An exposed tyrosine stands out on the helical face where a nanobody is modelled to meet its target, the rubrerythrin diiron-binding domain-containing protein from Carboxydothermus. Around it lie leucines and isoleucines, bordered by charged and polar side chains.

Target sequence: MNLDKLVEMLDKALKDEKEAELFYTEVLKATNDYLVREAFVEARHDEREHIVKISDLYRDLTGKSPVITGVLPEKVTNIKEAVQKAIKGEEAAIRDYLEIINYSTLEKVDRVIYEIRNDEIVHLEKFQALYHTL

Starting nanobody: QVQLQESGGGSVQPGGSLTLSCAASGYTFIIDAMGWFRQAPGKENEGVAAIRTNKGTTTYADSVKGRFTISRDNAKDTVYLRMNSLKPEDTAIYYCASSTHRELSLSVRLYWGQGTQVTVSS

Here is the predicted structure of the unmutated complex.
């Protein structure tokens, strides 16, 4: 296992989590629908917690705090399309976290990233159910 | 999201062998554990063997250790249960199960197959 590569993978995960958090905030600005809001508030909360957990791993491995940046998302104008985009994002996150798990030989990384990945699977299932109601 | 299809069940005499297979399809990228439970008539559902599909770590019930081997095909989303030295008390419906968790446990959400009968009798 190359430690620099693992750190790069965590950096990318942090960036992707921040982008998801920002995107979910835009969805929440765009709708008062109770079911949509319930799903996205929960997911955004989890994304914020994931940033903390991955940052802790990053500090444990490097002795330094990560620099977390994200590209601001476009304004949400179509909720059904936004939910579909959220579904695709969650699928990508689940695959990317599996790559980290498979690459790392560290039990702490395996444990923490599996917890995060399971949250993303819950988000995926809830967004898929939501999509079918819209 | 995940569909499981078992095969390989049947009847065998004591001391015999069978191999069960379970193929996963659908959203298989969410699976981390697969394995087998069994239920004999009048008994509770019992975990038999499990494997972490990514790490390959295996676990076994005490009653089958040394006789049963769980394995996976890395290319096919398929797990196998090789059952040797079969005894009448191994008679049960065997259910393939999968989980998004690292453990295959009745305390977590499981995706289930339809079951396959294994009968061990004289």
């Amino acid at each position: 296992m190359n430690l620099d590569k693992l750190v790069e993978m965590l950096d990318k995960a942090l960036k992707d989590e921040k982008e998801a958090e920002l995107f979910y905030t835009e969805v929440l600005k765009a709708t008062n629908d109770y079911l949509v809001r319930e799903a996205f508030v929960e997911a955004r909360h989890d994304e914020r917690e994931h940033i903390v957990k991955i940052s802790d791993l990053y500090r444990d491995l490097t002795g330094k705090s990560p620099v977390i940046t994200g590209v601001l998302p476009e304004k949400v104008t179509n909720i059904k399309e936004a939910v579909q985009k959220a579904i695709k994002g969650e699928e990508a996150a689940i695959r990317d976290y599996l790559e980290i798990i498979n690459y790392s030989t560290l039990e702490k990384v395996d444990r923490v990233i599996y917890e995060i990945r399971n949250d993303e699977i819950v988000h995926l299932e809830k967004f898929q159910a939501l999509y079918h109601t819209l | 999201q995940v569909q499981l299809q078992e095969s390989g069940g049947g009847s065998v005499q004591p001391g015999g062998s069978l191999t069960l297979s379970c193929a996963a399809s659908g959203y298989t990228f969410i699976i981390d554990a697969m394995g087998w439970f069994r239920q004999a008539p009048g008994k509770e559902n019992e975990g038999v063997a499990a494997i972490r599909t990514n790490k390959g770590t295996t676990t076994y019930a005490d009653s089958v250790k040394g006789r049963f081997t769980i394995s996976r095909d890395n290319a096919k989303d398929t797990v196998y249960l090789r059952m040797n030295s079969l005894k009448p008390e191994d008679t049960a419906i065997y259910y393939c199960a999968s989980s998004t968790h690292r453990e295959l446990s009745l305390s977590v959400r499981l995706y289930w197959g339809q079951g396959t009968q294994v009968t061990v009798s004289s």

Every structure described here, and every gain, loss or absence of change, is a computational estimate rather than a measurement. Numbering is sequential along each chain and follows no antibody scheme.

In the starting model, that tyrosine, the target's Tyr114, meets all three binding loops: Asp32 in CDR1, Arg52 and Asn54 in CDR2, and Arg102 in CDR3. The nanobody's Tyr27, Phe29 and Ile30 cover a neighbouring patch that includes the target's Ile94, Ile121 and Leu124. Each variant mutates the current lead, initially the starting nanobody, and is compared with it.

Mutating arginine 102 to methionine in CDR3 is predicted to be neutral. The arginine forms salt bridges with the target's Glu107 and Asp110 and rests against Tyr114. Methionine cannot make such bridges, which suggests they are dispensable, although the variant's binding position is uncertain. The mutation is not kept.

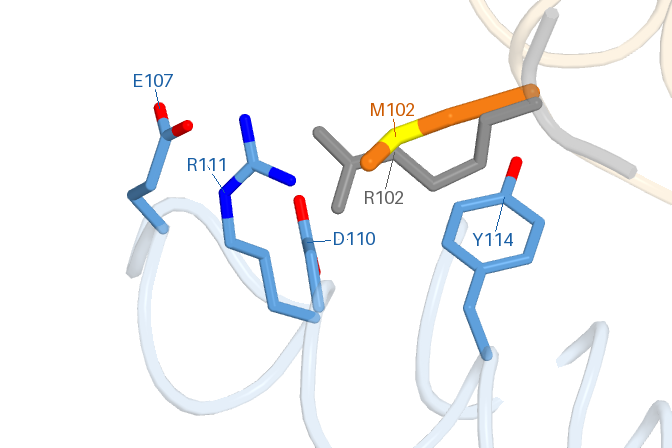
Arginine 102 to methionine beside target Glu107, Asp110 and Tyr114, with the old side chain gray, the new one orange and target residues blue. Throughout, dashed lines are the polar contacts of just the one model drawn; the text follows the consensus of the predictions, so the two can differ.

Phenylalanine 29 to tyrosine, combined with lysine 55 to asparagine, is predicted to be deleterious. Phe29 lies against the target's Glu91, Ile94 and Arg95, while Lys55 in CDR2 hydrogen-bonds to the backbone of the target's Ile101 and Ser104. The added hydroxyl or the shorter reach of asparagine could be responsible, but the variant cannot be placed reliably.

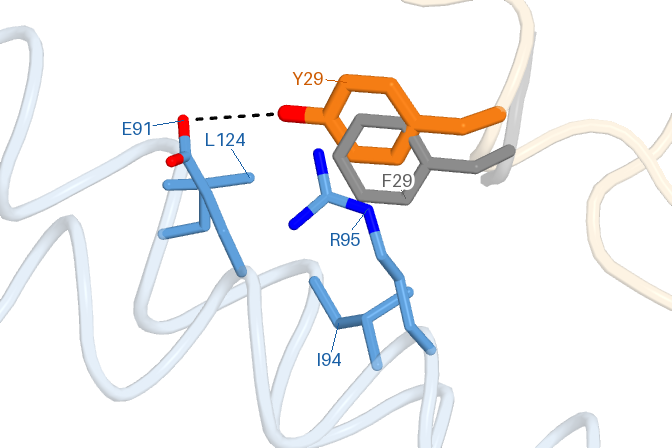
Phenylalanine 29 to tyrosine, with target Glu91, Ile94, Arg95 and Leu124.

The pairing of aspartate 32 to leucine with histidine 101 to glutamate also has a deleterious predicted effect. Leucine cannot reproduce the hydrogen bond from Asp32 to the target's Tyr114, and glutamate adds a charge where the CDR3 histidine only grazes the target's Asn118. No dependable model of the complex emerges to separate these effects.

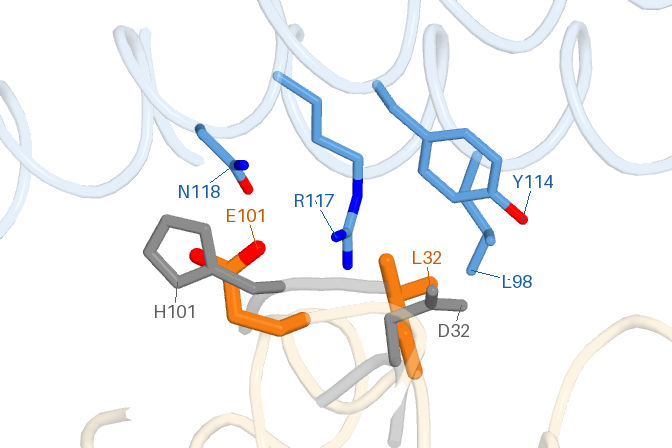
Aspartate 32 to leucine and histidine 101 to glutamate, with target Leu98, Tyr114, Arg117 and Asn118.

A variant carrying phenylalanine 29 to histidine and isoleucine 30 to aspartate is predicted to be deleterious. The original side chains cover the target's Ile94 and Ile121, respectively. Polar replacements plausibly suit this greasy surface poorly, though their contacts remain unresolved.

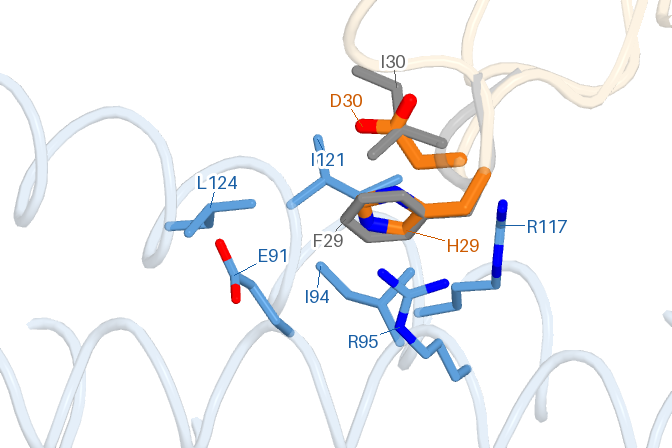
Phenylalanine 29 to histidine and isoleucine 30 to aspartate, overlaid on the earlier design's pose, with target Ile94, Arg95, Arg117 and Ile121.

Arginine 52 to leucine together with histidine 101 to serine is neutral in the prediction. Leu52 gives up the arginine's salt bridge to the target's Asp110 and its contact with Tyr114, which Ser101 only brushes. The nanobody's Arg102 gains a backbone hydrogen bond to Tyr114 as several other contacts lapse. The Arg52 bridge appears expendable, and the starting nanobody remains the current lead.

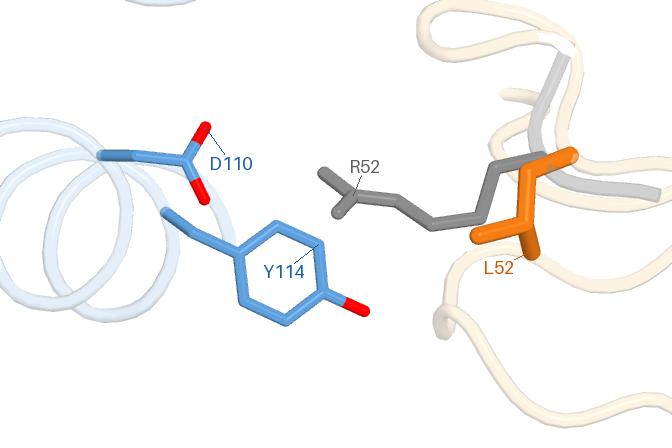
Arginine 52 to leucine, with target Asp110 and Tyr114.

Changing asparagine 54 to threonine in CDR2 is predicted to be beneficial. Asparagine touches the target's Leu98 and hydrogen-bonds to Tyr114; threonine drops that bond but contacts both Leu98 and Ile101, probably helped by its methyl group. The backbones of the nanobody's Ile30 and Arg102 also gain hydrogen bonds to the target's Arg117 and Tyr114, respectively. This variant becomes the current lead.

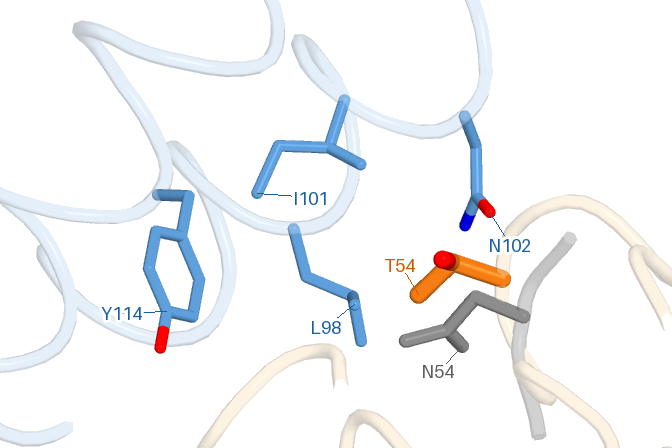
Asparagine 54 to threonine, with target Leu98, Ile101, Asn102 and Tyr114.

Aspartate 32 to phenylalanine, made alongside arginine 102 to aspartate, has a beneficial predicted effect. Where Asp32 now only skims the target, the phenyl ring settles against its Leu98, Ile101 and Tyr114. The nanobody's Asp102 retains the arginine's contact and backbone hydrogen bond with Tyr114 but loses its salt bridges, and Lys55 replaces Arg52 as partner to the target's Asp110. New hydrophobic burial is a plausible explanation, although neither mutation is isolated. Both are carried forward.

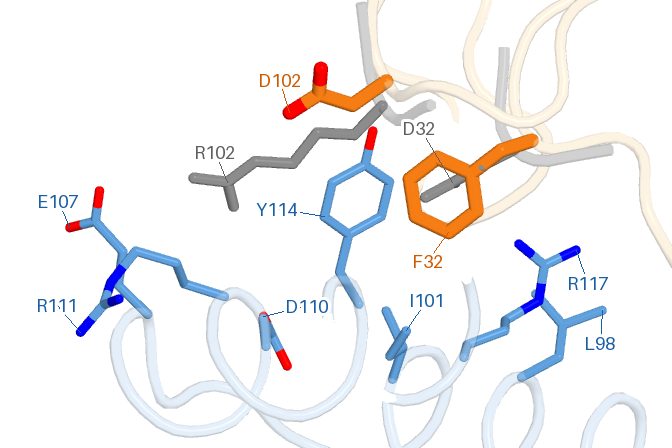
Aspartate 32 to phenylalanine and arginine 102 to aspartate, with target Leu98, Ile101, Glu107, Asp110 and Tyr114.

On its own, isoleucine 30 to aspartate is predicted to be strongly deleterious. Ile30 rests on the target's Ile121 and hydrogen-bonds through its backbone to Arg117. The variant has no reliable placement, but a carboxylate against Ile121 would be costly to desolvate, apparently even with an arginine nearby.

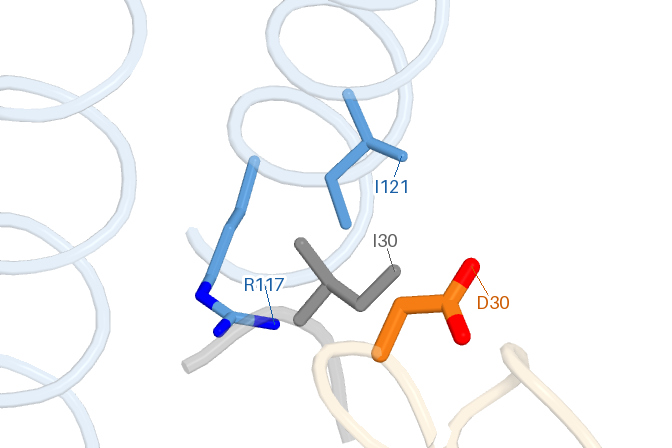
Isoleucine 30 to aspartate, with target Arg117 and Ile121.

Combining phenylalanine 29 to tyrosine with phenylalanine 32 to proline gives a strongly deleterious prediction. In the current lead, Phe29 contacts the target's Glu91, Ile94, Arg95 and Leu124, and Phe32 covers Leu98, Ile101 and Tyr114. Proline removes an aromatic ring and may distort CDR1, but the model is too uncertain to distinguish this from an effect of the tyrosine.

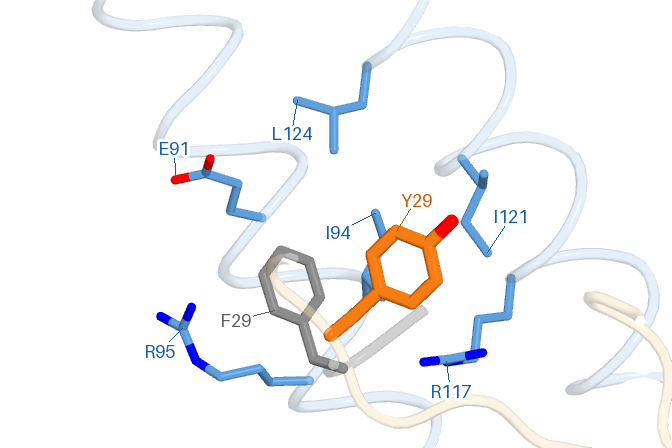
Phenylalanine 29 to tyrosine, with target Glu91, Ile94, Arg95 and Leu124.

The single mutation phenylalanine 32 to leucine is predicted to be strongly deleterious, and its contacts cannot be assigned with confidence. Because leucine is also nonpolar, hydrophobicity alone seems insufficient here. Spanning the target's Leu98, Ile101 and Tyr114 probably takes the larger, flat ring.

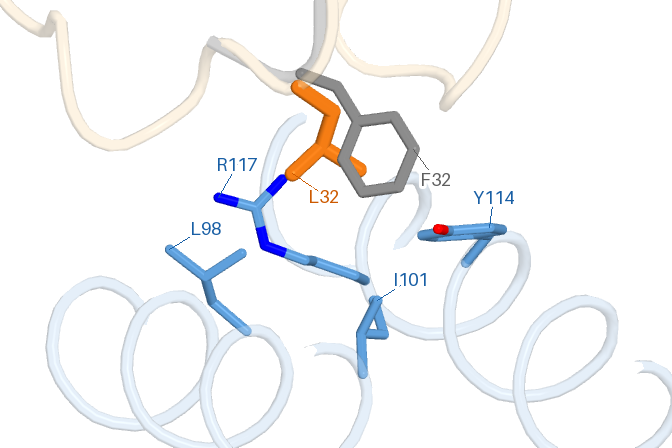
Phenylalanine 32 to leucine, with target Leu98, Ile101, Tyr114 and Arg117.

Isoleucine 30 to leucine plus threonine 53 to valine is predicted to be beneficial. Leu30 preserves the contact with the target's Ile121 and the backbone hydrogen bond to Arg117, and additionally reaches Ile94. In CDR2, Val53 lightly touches the target's Leu98, whereas threonine grazed Asn102. The nanobody's Asp102 also gains a hydrogen bond to the target's Tyr114. Better nonpolar fit at either position could account for the result, and both mutations join the current lead.

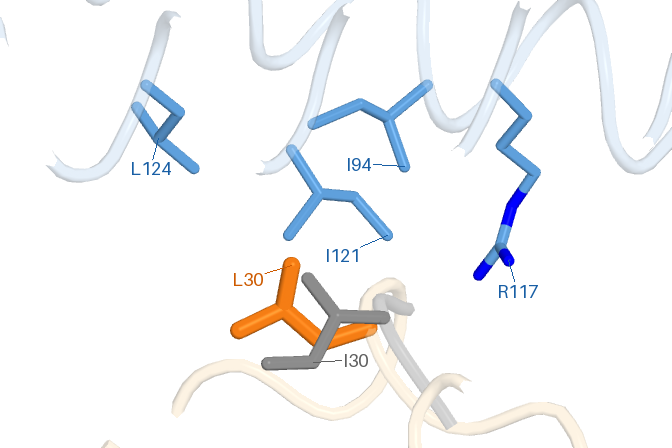
Isoleucine 30 to leucine, with target Ile94, Arg117, Ile121 and Leu124.

For methionine 34 to valine with histidine 101 to glutamine, the predicted effect is beneficial. Neither residue at CDR1 position 34 makes a lasting contact with the target, and glutamine, like histidine, only brushes its Tyr114. The hydrogen bond just gained by the nanobody's Asp102 disappears. The contacts therefore do not explain the improvement, but both mutations are retained.

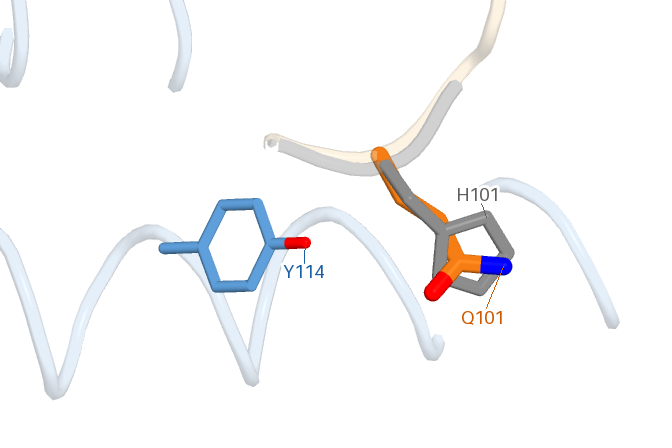
Histidine 101 to glutamine, with target Tyr114.

Phenylalanine 29 to tyrosine, this time with aspartate 102 to glycine, is predicted to be strongly deleterious. Tyr29 gains a hydrogen bond to the target's Glu91 but leaves Ile94, and the nanobody's Tyr27 loses its hold on Glu91 and Leu124. Gly102 keeps the backbone bond to the target's Tyr114 but has no side chain to lay against it. The nanobody's Gln101 forms new hydrogen bonds to the target's Tyr114 and Asn118, yet these apparently cannot offset the lost packing.

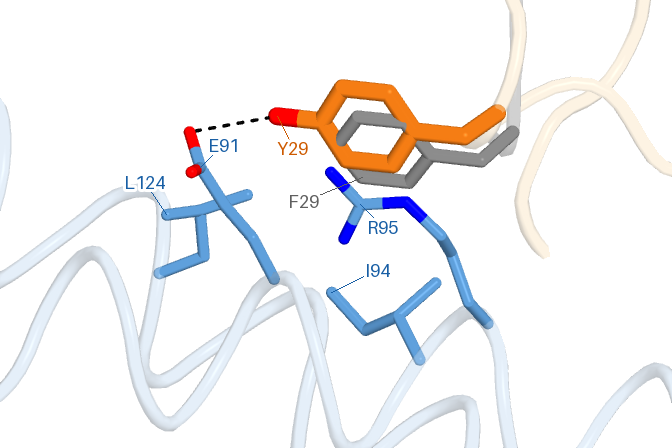
Phenylalanine 29 to tyrosine, with target Glu91, Ile94, Arg95 and Leu124.

In CDR2, valine 53 to glutamate with threonine 54 to serine yields a deleterious prediction. In the current lead, Val53 sits against the target's Leu98, and Thr54 against its Leu98, Ile101 and Asn102. Both replacements make only glancing contact, and the nanobody's Leu30 slips off the target's Ile94. Adding a charge and removing a methyl group probably loosen the fit to this largely nonpolar patch.

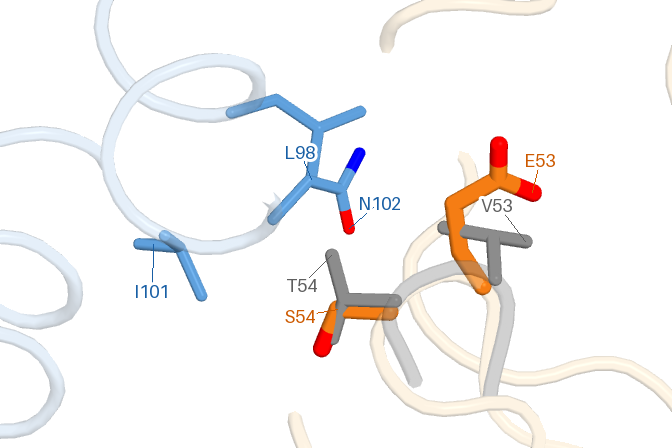
Valine 53 to glutamate and threonine 54 to serine, with target Leu98, Ile101 and Asn102.

Reverting threonine 54 to asparagine is predicted to be deleterious. Asparagine keeps the contact with the target's Ile101 but loses Leu98 and Asn102, and the nanobody's Leu30 again leaves the target's Ile94. Threonine is thus favored in two different backgrounds, consistent with a preference for its compact, branched shape.

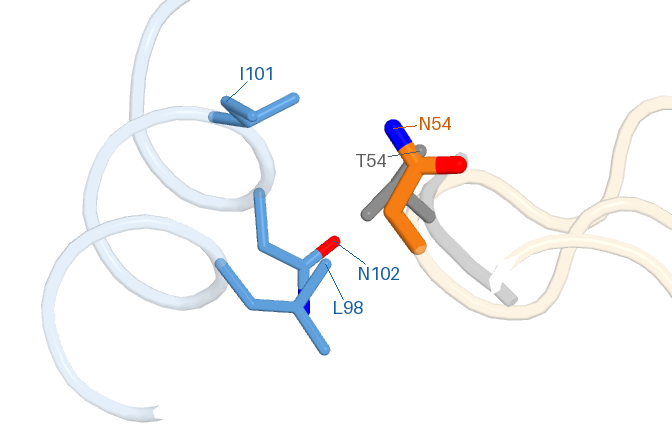
Threonine 54 to asparagine, with target Leu98, Ile101 and Asn102.

Tyrosine 27 to asparagine, paired with leucine 30 to tyrosine, is predicted to be strongly deleterious. Tyr27 hydrogen-bonds to the target's Glu91 and Gln128 while resting on Leu124, and Leu30 fits against Ile94 and Ile121. Asparagine may be too short for the first role and tyrosine too bulky for the second, although no trustworthy pose is available to show either.

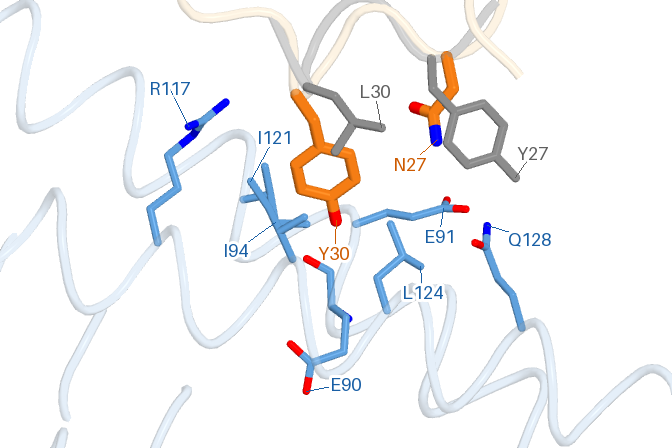
Tyrosine 27 to asparagine and leucine 30 to tyrosine, overlaid on the earlier design's pose, with target Glu91, Ile94, Ile121, Leu124 and Gln128.

The best design overall is the variant that introduces Val34 and Gln101, and it also carries Leu30, Phe32, Val53, Thr54 and Asp102. It is predicted to be a large improvement on the starting nanobody, with a confidently modelled interface.

Final nanobody: QVQLQESGGGSVQPGGSLTLSCAASGYTFLIFAVGWFRQAPGKENEGVAAIRVTKGTTTYADSVKGRFTISRDNAKDTVYLRMNSLKPEDTAIYYCASSTQDELSLSVRLYWGQGTQVTVSS

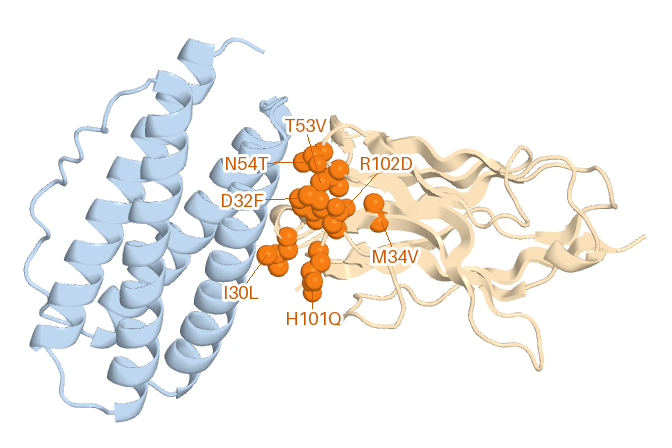
The final complex, with the target pale blue, the nanobody pale orange and side chains that differ from the start as orange spheres.

Taken together, the predictions favor a binder that covers the target's exposed hydrophobic residues with closely fitting side chains. CDR1 carries much of the interface: Tyr27 links the target's Glu91, Leu124 and Gln128, Phe29 and Leu30 cover its Ile94 and Ile121, and an aromatic ring at position 32 spans its Leu98 and Tyr114. In CDR2, small branched residues at positions 53 and 54 suit the surface around the target's Leu98 and Ile101, while Lys55 pairs with its Asp110. Backbone hydrogen bonds from nanobody positions 29, 30 and 100 to the target's Arg117, and from position 102 to its Tyr114, complete the arrangement. The starting salt bridges from Arg52 and Arg102 appear unnecessary.

The predictions most clearly disfavor aspartate at nanobody position 30, leucine in place of Phe32 and asparagine at position 54. Every variant that replaces Phe29 or Tyr27, or places glutamate at 53 or glycine at 102, also fares worse, though always alongside another mutation. Trading nonpolar packing for additional hydrogen bonds is not expected to pay on this surface.